Designing an antibody against a YwbE family protein

Target, a bacterial YwbE family protein: MDGTKRADIEPGKKVKVVQKQDQPSGKLTEGVVKDILTNSKSHHHGIKVRLESGIVGRVKEIEN

Starting antibody Fv, numbered sequentially along its heavy (H:) and light (L:) chains: VH: QVQLVQSGAEMKKPGASVKVSCKASGYTFTAASIHWVRQAPGQGLEWMGWIYPLDGKTNYAQKFQDWVTMTRDTSINTAYMELRLRSDDTAVYYCARTDPYPDNTIFEDWGQGTLVTVSS VL: DIQMTQSPSFLSASVGDRVTITCRASQGINNYLAWYQQKPGKAPKLLIYAASTLQRGVPSRFGGSGSGTEFTLTISSLQPEDFATYYCQQSYDEPLTFGPGTKVEIK

Co-folded model of the target and the binder:
């Protein structure tokens, strides 16, 4: 799943995010969702989350 | 200073296609999506969809799903919108850039618009 | 889809007047609302985002308020350069949708 819909994301899910500085390259950072920061129903760049590591990024991949 | 420069006006017949270009400068082209918005003469703004230049992913408004194709060429920082024209598709077609990081999807930078006239 | 309406469709006002334009969403959109100004022959210009945040470089006479389903754009003292059409736009969900516009003309 591509992380553009808020309903597909919940705390504890393993995800890959793109951080702000990584938007041009598309570099992905892996982690576990702590907080969901985007309050809209969808976002075309991906729902913004905070990982348990403290890293903030937009979800590009949702893992099992 | 972000700039979006679009190709010139087009006159077409129903059933033809038009391909409007949008050349981006002043930012990293792969870092932000390009949206296409049209405006029929004397009418309001209608969102058509977006393309994400990094991977070429698109999403189209349902109305345009079978009629529009959005593409890009990252080697020349250019987005394209191709539309199979019907008689009611006369409009100014805009490209617009969004910053990916604000949660609001807002159109901070717009191209100058491209008039596409579909003659009967 | 989220339908956006605006009122009035048209208003006539004098320089110096306070102008208020309203925008209504068919469902709750939190603060995911932007306002644009468009002059004839020009692309729209962003004025306000997140319902009430003034875009950089926009005069302070413009203000926005509201949340949920009802929003206002206010021009506290109308200037000659403010005669234009104003659009609201929601970004809560796709398809992104605009209000039908409010044309502001000189009396």
């Amino acid at each position: 799943m591509d992380g553009t819909k808020r309903a597909d994301i919940e705390p504890g899910k393993k995800v890959k995010v793109v951080q702000k500085q990584d938007q041009p390259s598309g570099k992905l950072t892996e982690g576990v969702v702590k907080d969901i920061l985007t309050n809209s129903k969808s976002h075309h760049h991906g729902i913004k989350v905070r990982l348990e590591s403290g890293i903030v990024g937009r979800v590009k991949e949702i893992e099992n | 200073q972000v700039q979006l420069v679009q190709s010139g006006a087009e006159m077409k017949k129903p059933g033809a296609s038009v391909k409007v270009s949008c050349k981006a400068s002043g930012y990293t082209f792969t870092a932000a999506s390009i949206h296409w918005v049209r405006q029929a003469p004397g009418q309001g703004l209608e969102w058509m969809g977006w393309i994400y230049p990094l991977d070429g992913k698109t999403n189209y408004a349902q109305k345009f799903q079978d009629w529009v194709t959005m593409t890009r060429d990252t080697s020349i920082n250019t987005a394209y919108m191709e539309l199979r024209l019907r008689s009611d598709d006369t409009a100014v077609y805009y490209c617009a850039r969004t910053d990916p990081y604000p949660d609001n999807t807002i159109f901070e930078d717009w191209g100058q618009g491209t008039l596409v006239t579909v003659s009967s | 889809d989220i339908q956006m309406t605006q009122s009035p469709s048209f208003l006539s006002a004098s320089v110096g007047d306070r102008v208020t334009i309203t925008c209504r969403a068919s469902q709750g959109i939190n603060n995911y609302l932007a306002w644009y100004q468009q002059k004839p022959g020009k692309a729209p210009k962003l004025l306000i985002y997140a319902a009430s945040t003034l875009q950089r470089g926009v005069p302070s006479r413009f203000g926005g308020s509201g949340s949920g389903t009802e929003f206002t754009l206010t021009i506290s003292s109308l200037q000659p350069e403010d005669f234009a059409t104003y659009y609201c736009q929601q970004s809560y969900d796709e398809p992104l949708t605009f209000g039908p516009g409010t044309k502001v003309e000189i009396k």

All structures and binding effects described here are computed predictions, not measurements.

Step 1. The replacements are H:T30D+H:Y52H+H:D103S. Residues without a prefix belong to the target: H:T30 hydrogen-bonds to the P24 backbone, H:Y52 rests on H45, and H:D103 contacts T38 and H43 and forms a salt bridge with R58. The variant is predicted to engage the target less strongly than the starting design, which is kept. No reliable pose emerges, so the lost salt bridge is only one possible cause.

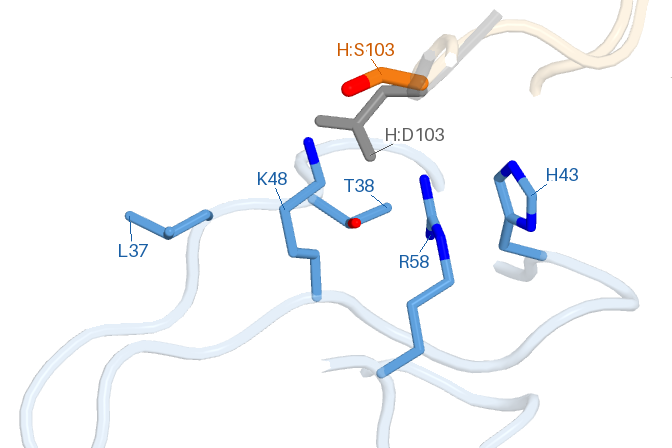
H:D103S near T38, H43, K48 and R58, with the old side chain gray, the new one orange and target residues blue. Only one of the repeated predictions is pictured each time, with dashes for its possible hydrogen bonds; the text goes by what most predictions agree on, which may be fewer bonds.

Step 2. In H:Y52E+H:Y101D+H:P102N, the old H:Y52 touches H45 and H:Y101 touches K20, while the CDR-H3 backbone at H:Y101 and H:P102 bonds to H43, K48 and R58. Per the model, the combination probably leaves recognition intact; it is not adopted. H:D101 gains a salt bridge with K20, but H:E52 only grazes the target and this stretch of backbone bonds only to H43. Gains and losses may cancel.

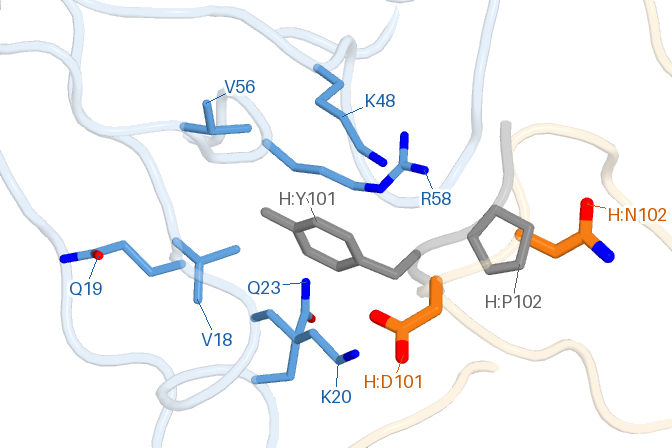
H:Y101D and H:P102N near K20, K48 and R58.

Step 3. Next comes H:A32G+H:P100Y+L:Y32N. H:A32 scarcely reaches H45, H:P100 lies against Q23 and H45 with its backbone bonded to R58, and L:Y32 in CDR-L1 packs and bonds along N39 and S40. The predicted consequence is strengthened binding, making this the best design so far. H:Y100 extends the packing to V18 and R58 and bonds to H45. L:N32 and its neighbors L:N30 and L:N31 all bond to N39, and H:D103 trades T38 for a salt bridge with K48. Broader packing and the polar network are both plausible contributors.

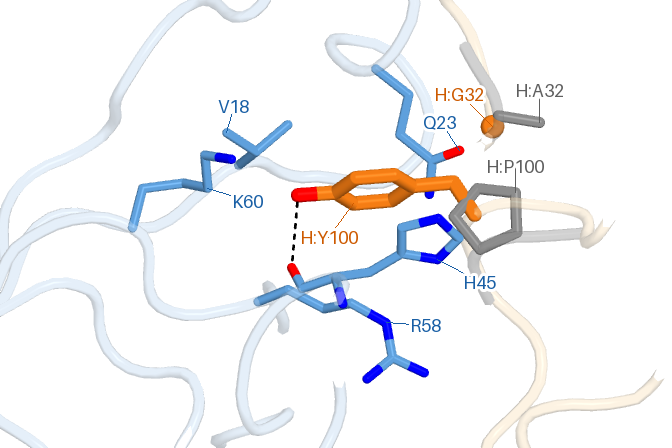
H:P100Y and H:A32G near V18, Q23, H45 and R58.

Step 4. H:Y100E+L:D93L replaces the ring lying against V18, Q23, H45 and R58, and the CDR-L3 aspartate that pairs with K41 and bonds to S42. This variant is expected to engage the target far less strongly than the best design so far and is dropped. The model cannot place it confidently. Losing both a broad packing surface and a charge pair may be responsible.

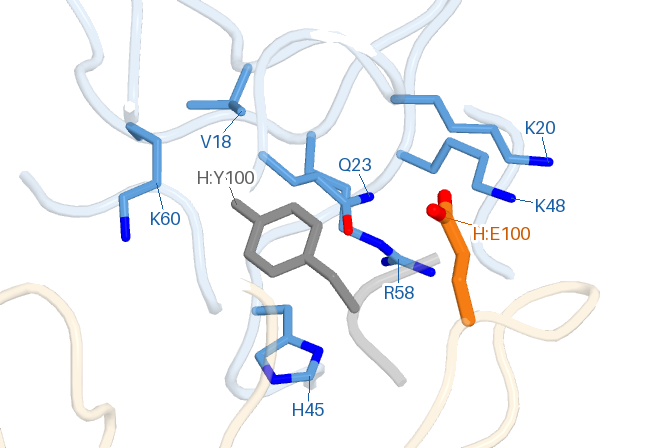
H:Y100E laid onto the earlier design's pose, near Q23, H45, R58 and K60.

Step 5. L:D93I alone changes the aspartate that contacts K41 and S42. Per the model, it probably impairs recognition, so the aspartate stays. Isoleucine still lies against K41 but forms neither the salt bridge nor the hydrogen bond. This suggests that the site needs the carboxylate's chemistry as well as contact.

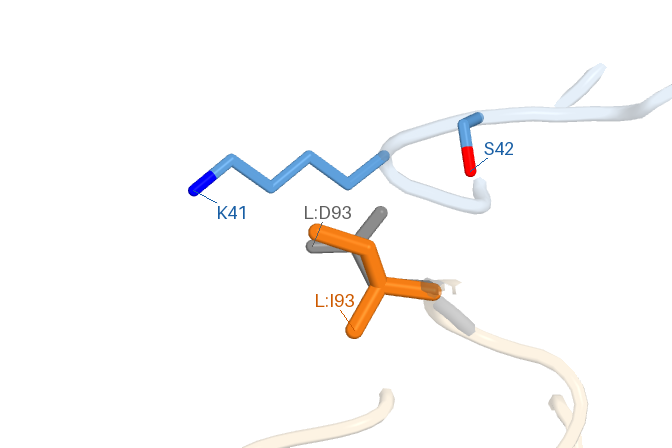
L:D93I beside K41 and S42.

Step 6. H:Y52R+H:K57R alters CDR-H2, where H:Y52 now only brushes Q23 and K60, and H:K57 forms a salt bridge with D2. The computed consequence is preserved binding, and neither replacement is kept. H:R57 maintains the bridge. H:R52 bonds to the H44 backbone but brings positive charge near K60, which may offset that gain. H:Y100 also shifts from V18 and R58 toward K20.

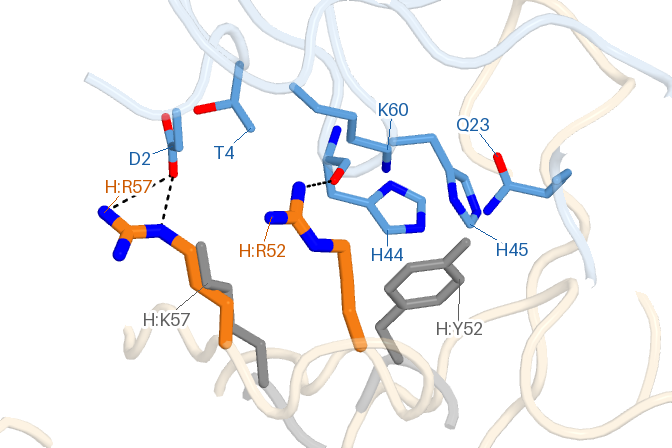
H:Y52R and H:K57R near D2, H44 and K60.

Step 7. In H:T28F+H:P102R, the old threonine touches P24 and the proline's backbone bonds to H43 and R58. The variant is predicted to engage the target about as strongly as the best design so far, which stands. H:F28 finds no lasting contact, H:R102 retains only the backbone bond to R58, and some contacts with H44 and H45 fade. These losses appear tolerable, though the contacts do not show why.

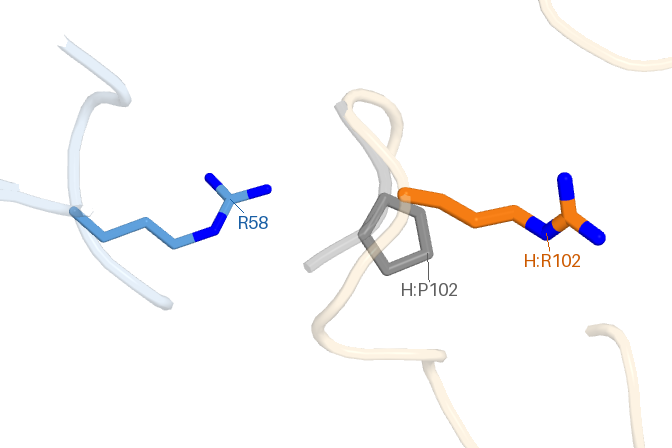
H:P102R beside R58.

Step 8. H:S33D+H:Y101F changes a CDR-H1 serine that bonds to H44 and H45 and a tyrosine that packs against K20 and K48. Per the model, the pair probably enhances recognition greatly, and it becomes the best design so far. H:D33 still bonds to both histidines, and H:F101 keeps the tyrosine's contacts. H:D103 regains T38, while H:H35 and H:T98 lose their bonds to H44. A carboxylate may suit the histidines, especially if they are partly protonated, and the ring seems not to need its hydroxyl. The contacts do not explain the size of the gain or reveal which replacement drives it.

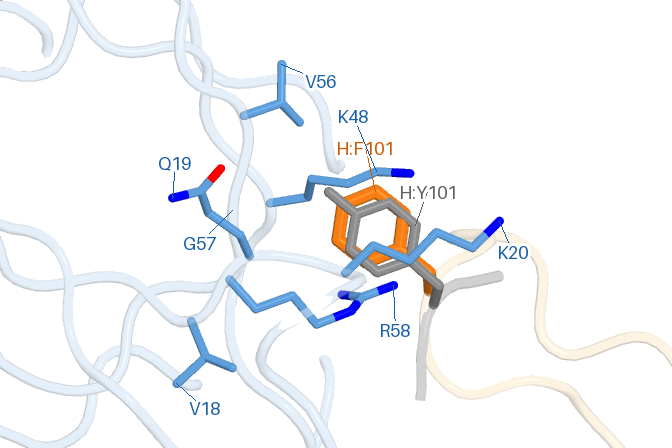
H:Y101F among Q19, K20, K48 and R58.

Step 9. The replacements are H:Y52W+L:D93S. H:Y52 now bonds to Q23 and rests on H45, and L:D93 contacts K41 and S42. The predicted consequence is greatly weakened binding, and both are discarded. H:W52 packs against H44 and H45 but loses the Q23 bond. L:S93 touches K41 without a salt bridge, and H:D103 loses its bridge to R58. Step 5 makes the missing L:D93 carboxylate a likely contributor.

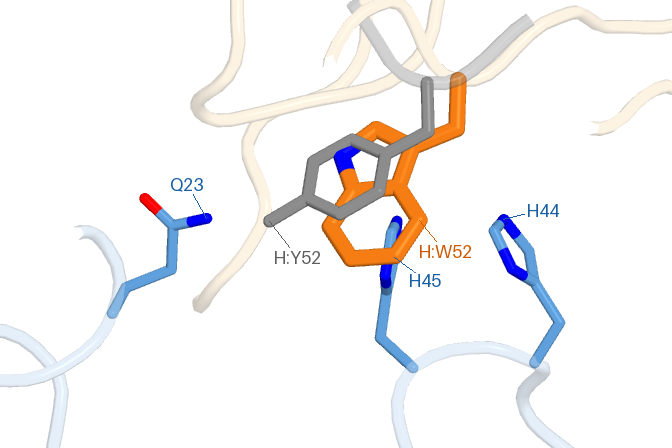
H:Y52W near Q23, H44 and H45.

Step 10. H:Y100P+L:N30S restores the original proline where tyrosine covers Q23, H45 and R58, and replaces an asparagine bonded to the N39 backbone. The variant is modelled to engage the target less strongly than the best design so far and is set aside. H:P100 keeps the backbone bond to R58 but packs only against H45, and L:S30 hardly reaches N39. H:T30 and H:Y52 also lose their bonds to Q23. Either smaller side chain could account for the decline.

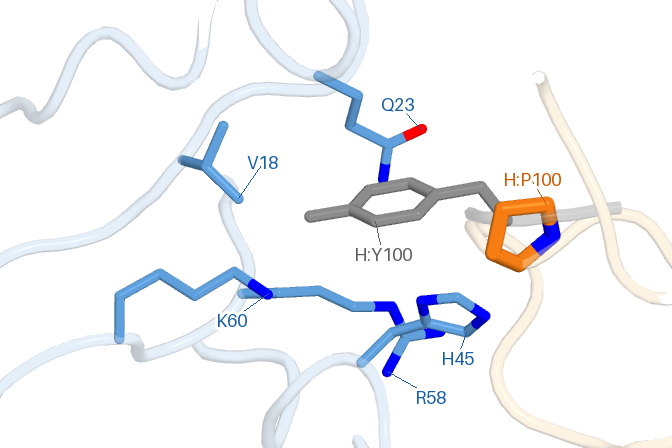
H:Y100P near Q23, H45 and R58.

Step 11. H:P102A replaces a CDR-H3 proline whose backbone bonds to R58. Per the model, it probably enhances recognition, and this becomes the best design so far. Alanine keeps that bond while its neighbors rearrange: H:Y100 bonds to K60, H:F101 exchanges its backbone bond to R58 for packing against it, and H:D103 leaves T38. Removing proline's constraint may let the loop seat its aromatic rings better.

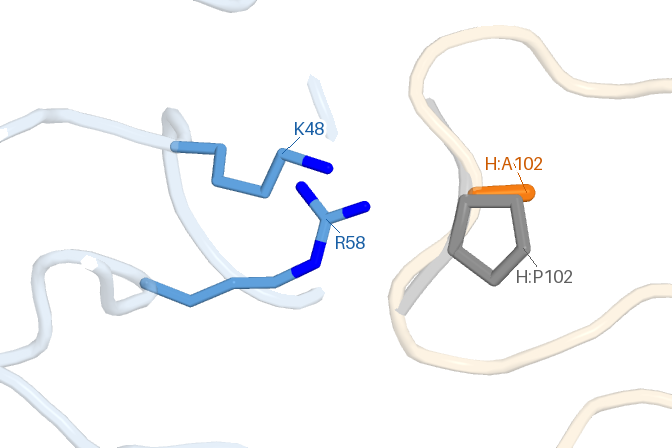
H:P102A near K48 and R58.

Step 12. In H:A31D+H:Y100R, the alanine only grazes Q23, whereas the tyrosine covers Q23, H45 and R58 and bonds to K60. The computed consequence is greatly weakened binding, so neither is adopted. H:D31 makes no stable contact. H:R100 bonds to Q23 but gives up the R58 packing and the K60 bond, while H:T30 and H:Y52 lose their bonds to Q23. A positive side chain probably fits poorly beside R58 and K60, though H:D31 may share the cost.

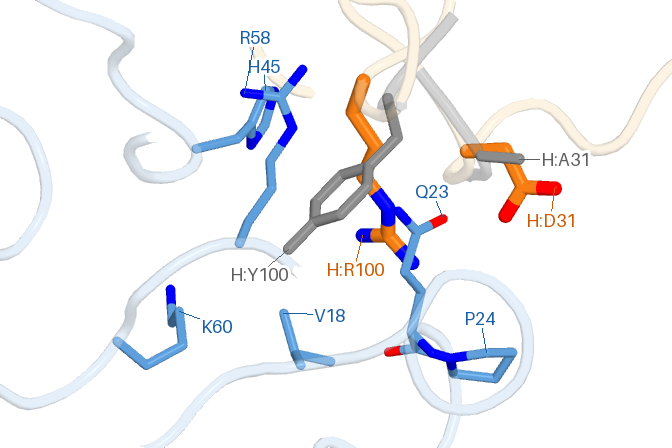
H:Y100R and H:A31D near Q23, H45, R58 and K60.

Step 13. H:G32A restores the starting alanine where glycine has no consistent target contact. The variant is predicted to engage the target about as strongly as the best design so far, and glycine stays. Alanine makes no lasting contact either. This suggests that the gain in step 3 came mainly from the other replacements.

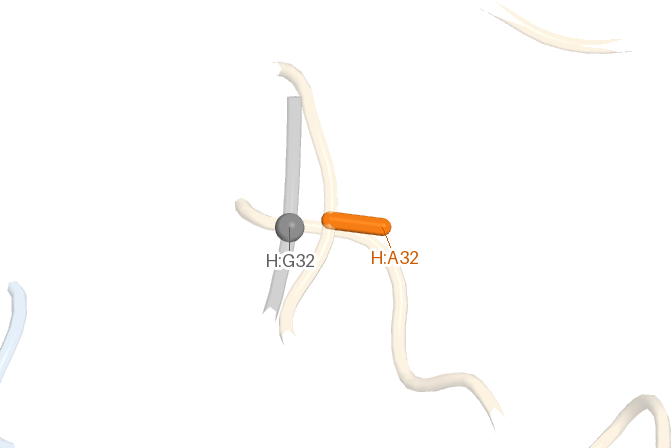
H:G32A, with no target residue close enough to be drawn.

Step 14. Next is H:Y100I+H:F101Y+L:N32Y. H:Y100 contacts Q23, H45, R58 and K60; H:F101 packs against Q19, K20, K48, G57 and R58; and L:N32 contacts N39 and S40. Per the model, the combination probably impairs recognition, and it is dropped. H:I100 retains only Q23 and H45, and H:Y101 packs only against K20 and Q23. L:Y32 contacts N39 and S40, but L:N31 loses its bond to N39. Reduced CDR-H3 packing is a plausible cause, though no replacement is isolated.

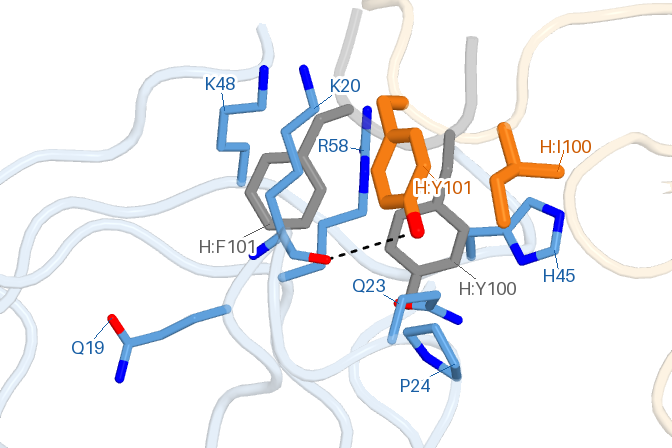
H:F101Y and H:Y100I near K20, Q23, H45, K48 and R58.

Step 15. H:W50D+H:F101V replaces the CDR-H2 tryptophan lying against H44 and the phenylalanine that spans Q19, K20, K48, G57 and R58. The expected consequence is greatly weakened binding, and both are discarded. H:D50 scarcely touches H44, H:V101 packs only against K20, and H:Y100 loses its K60 bond. A new bond from L:E94 to H44 apparently cannot make up for the missing aromatic surfaces.

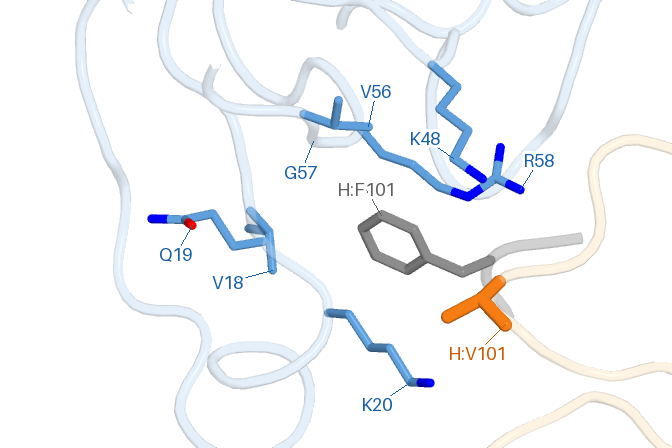
H:F101V near Q19, K20, K48, G57 and R58.

Step 16. H:F101L alone replaces the ring set among Q19, K20, K48, G57 and R58. The variant is predicted to engage the target less strongly than the best design so far and is not kept. Leucine retains the backbone bond to K48 but packs only against K20, and H:Y100 again loses K60. Hydrophobicity alone seems insufficient: a flat ring probably covers more of the long lysine and arginine side chains.

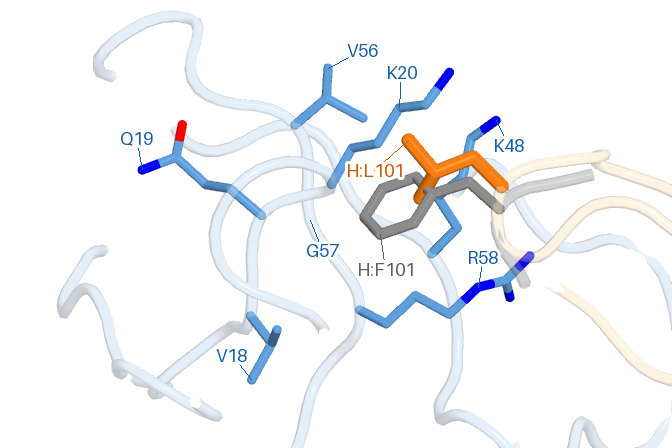
H:F101L near Q19, K20, K48, G57 and R58.

The best design overall comes from step 11 and carries H:A32G+H:S33D+H:P100Y+H:Y101F+H:P102A+L:Y32N. It has a confidently modelled interface and is predicted to bind far better than the start.

Final sequence: VH: QVQLVQSGAEMKKPGASVKVSCKASGYTFTAGDIHWVRQAPGQGLEWMGWIYPLDGKTNYAQKFQDWVTMTRDTSINTAYMELRLRSDDTAVYYCARTDYFADNTIFEDWGQGTLVTVSS VL: DIQMTQSPSFLSASVGDRVTITCRASQGINNNLAWYQQKPGKAPKLLIYAASTLQRGVPSRFGGSGSGTEFTLTISSLQPEDFATYYCQQSYDEPLTFGPGTKVEIK

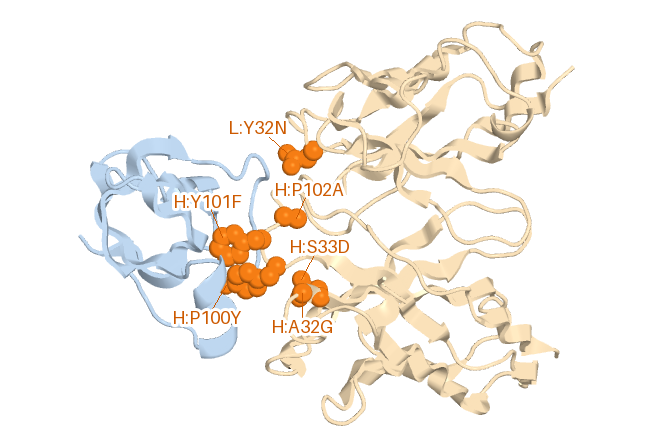
The whole final complex, with the target pale blue, the binder pale orange and side chains that differ from the start as orange spheres.

For this target, the predictions favor aromatic rings in CDR-H3: H:Y100 against Q23, H45 and R58 with a bond to K60, and H:F101 among K20, K48 and R58. Beside them, alanine is preferred to proline at H:102, and H:D103 pairs with K48. The target's H44 and H45 are met by the H:D33 carboxylate and the rings of H:W50 and H:Y52. On the light chain, L:N30, L:N31 and L:N32 bond to N39, L:Y92 lies along S40 and K41, and L:D93 supplies a negative charge for K41.

The predictions argue most directly against isoleucine at L:93 and leucine at H:101, each tested alone. Evidence from combined replacements also discourages other uncharged residues at L:93, smaller or charged residues at H:100, and loss of the H:W50 ring. H:32 accepts glycine or alanine, and H:28 and H:57 appear tolerant of the replacements tried.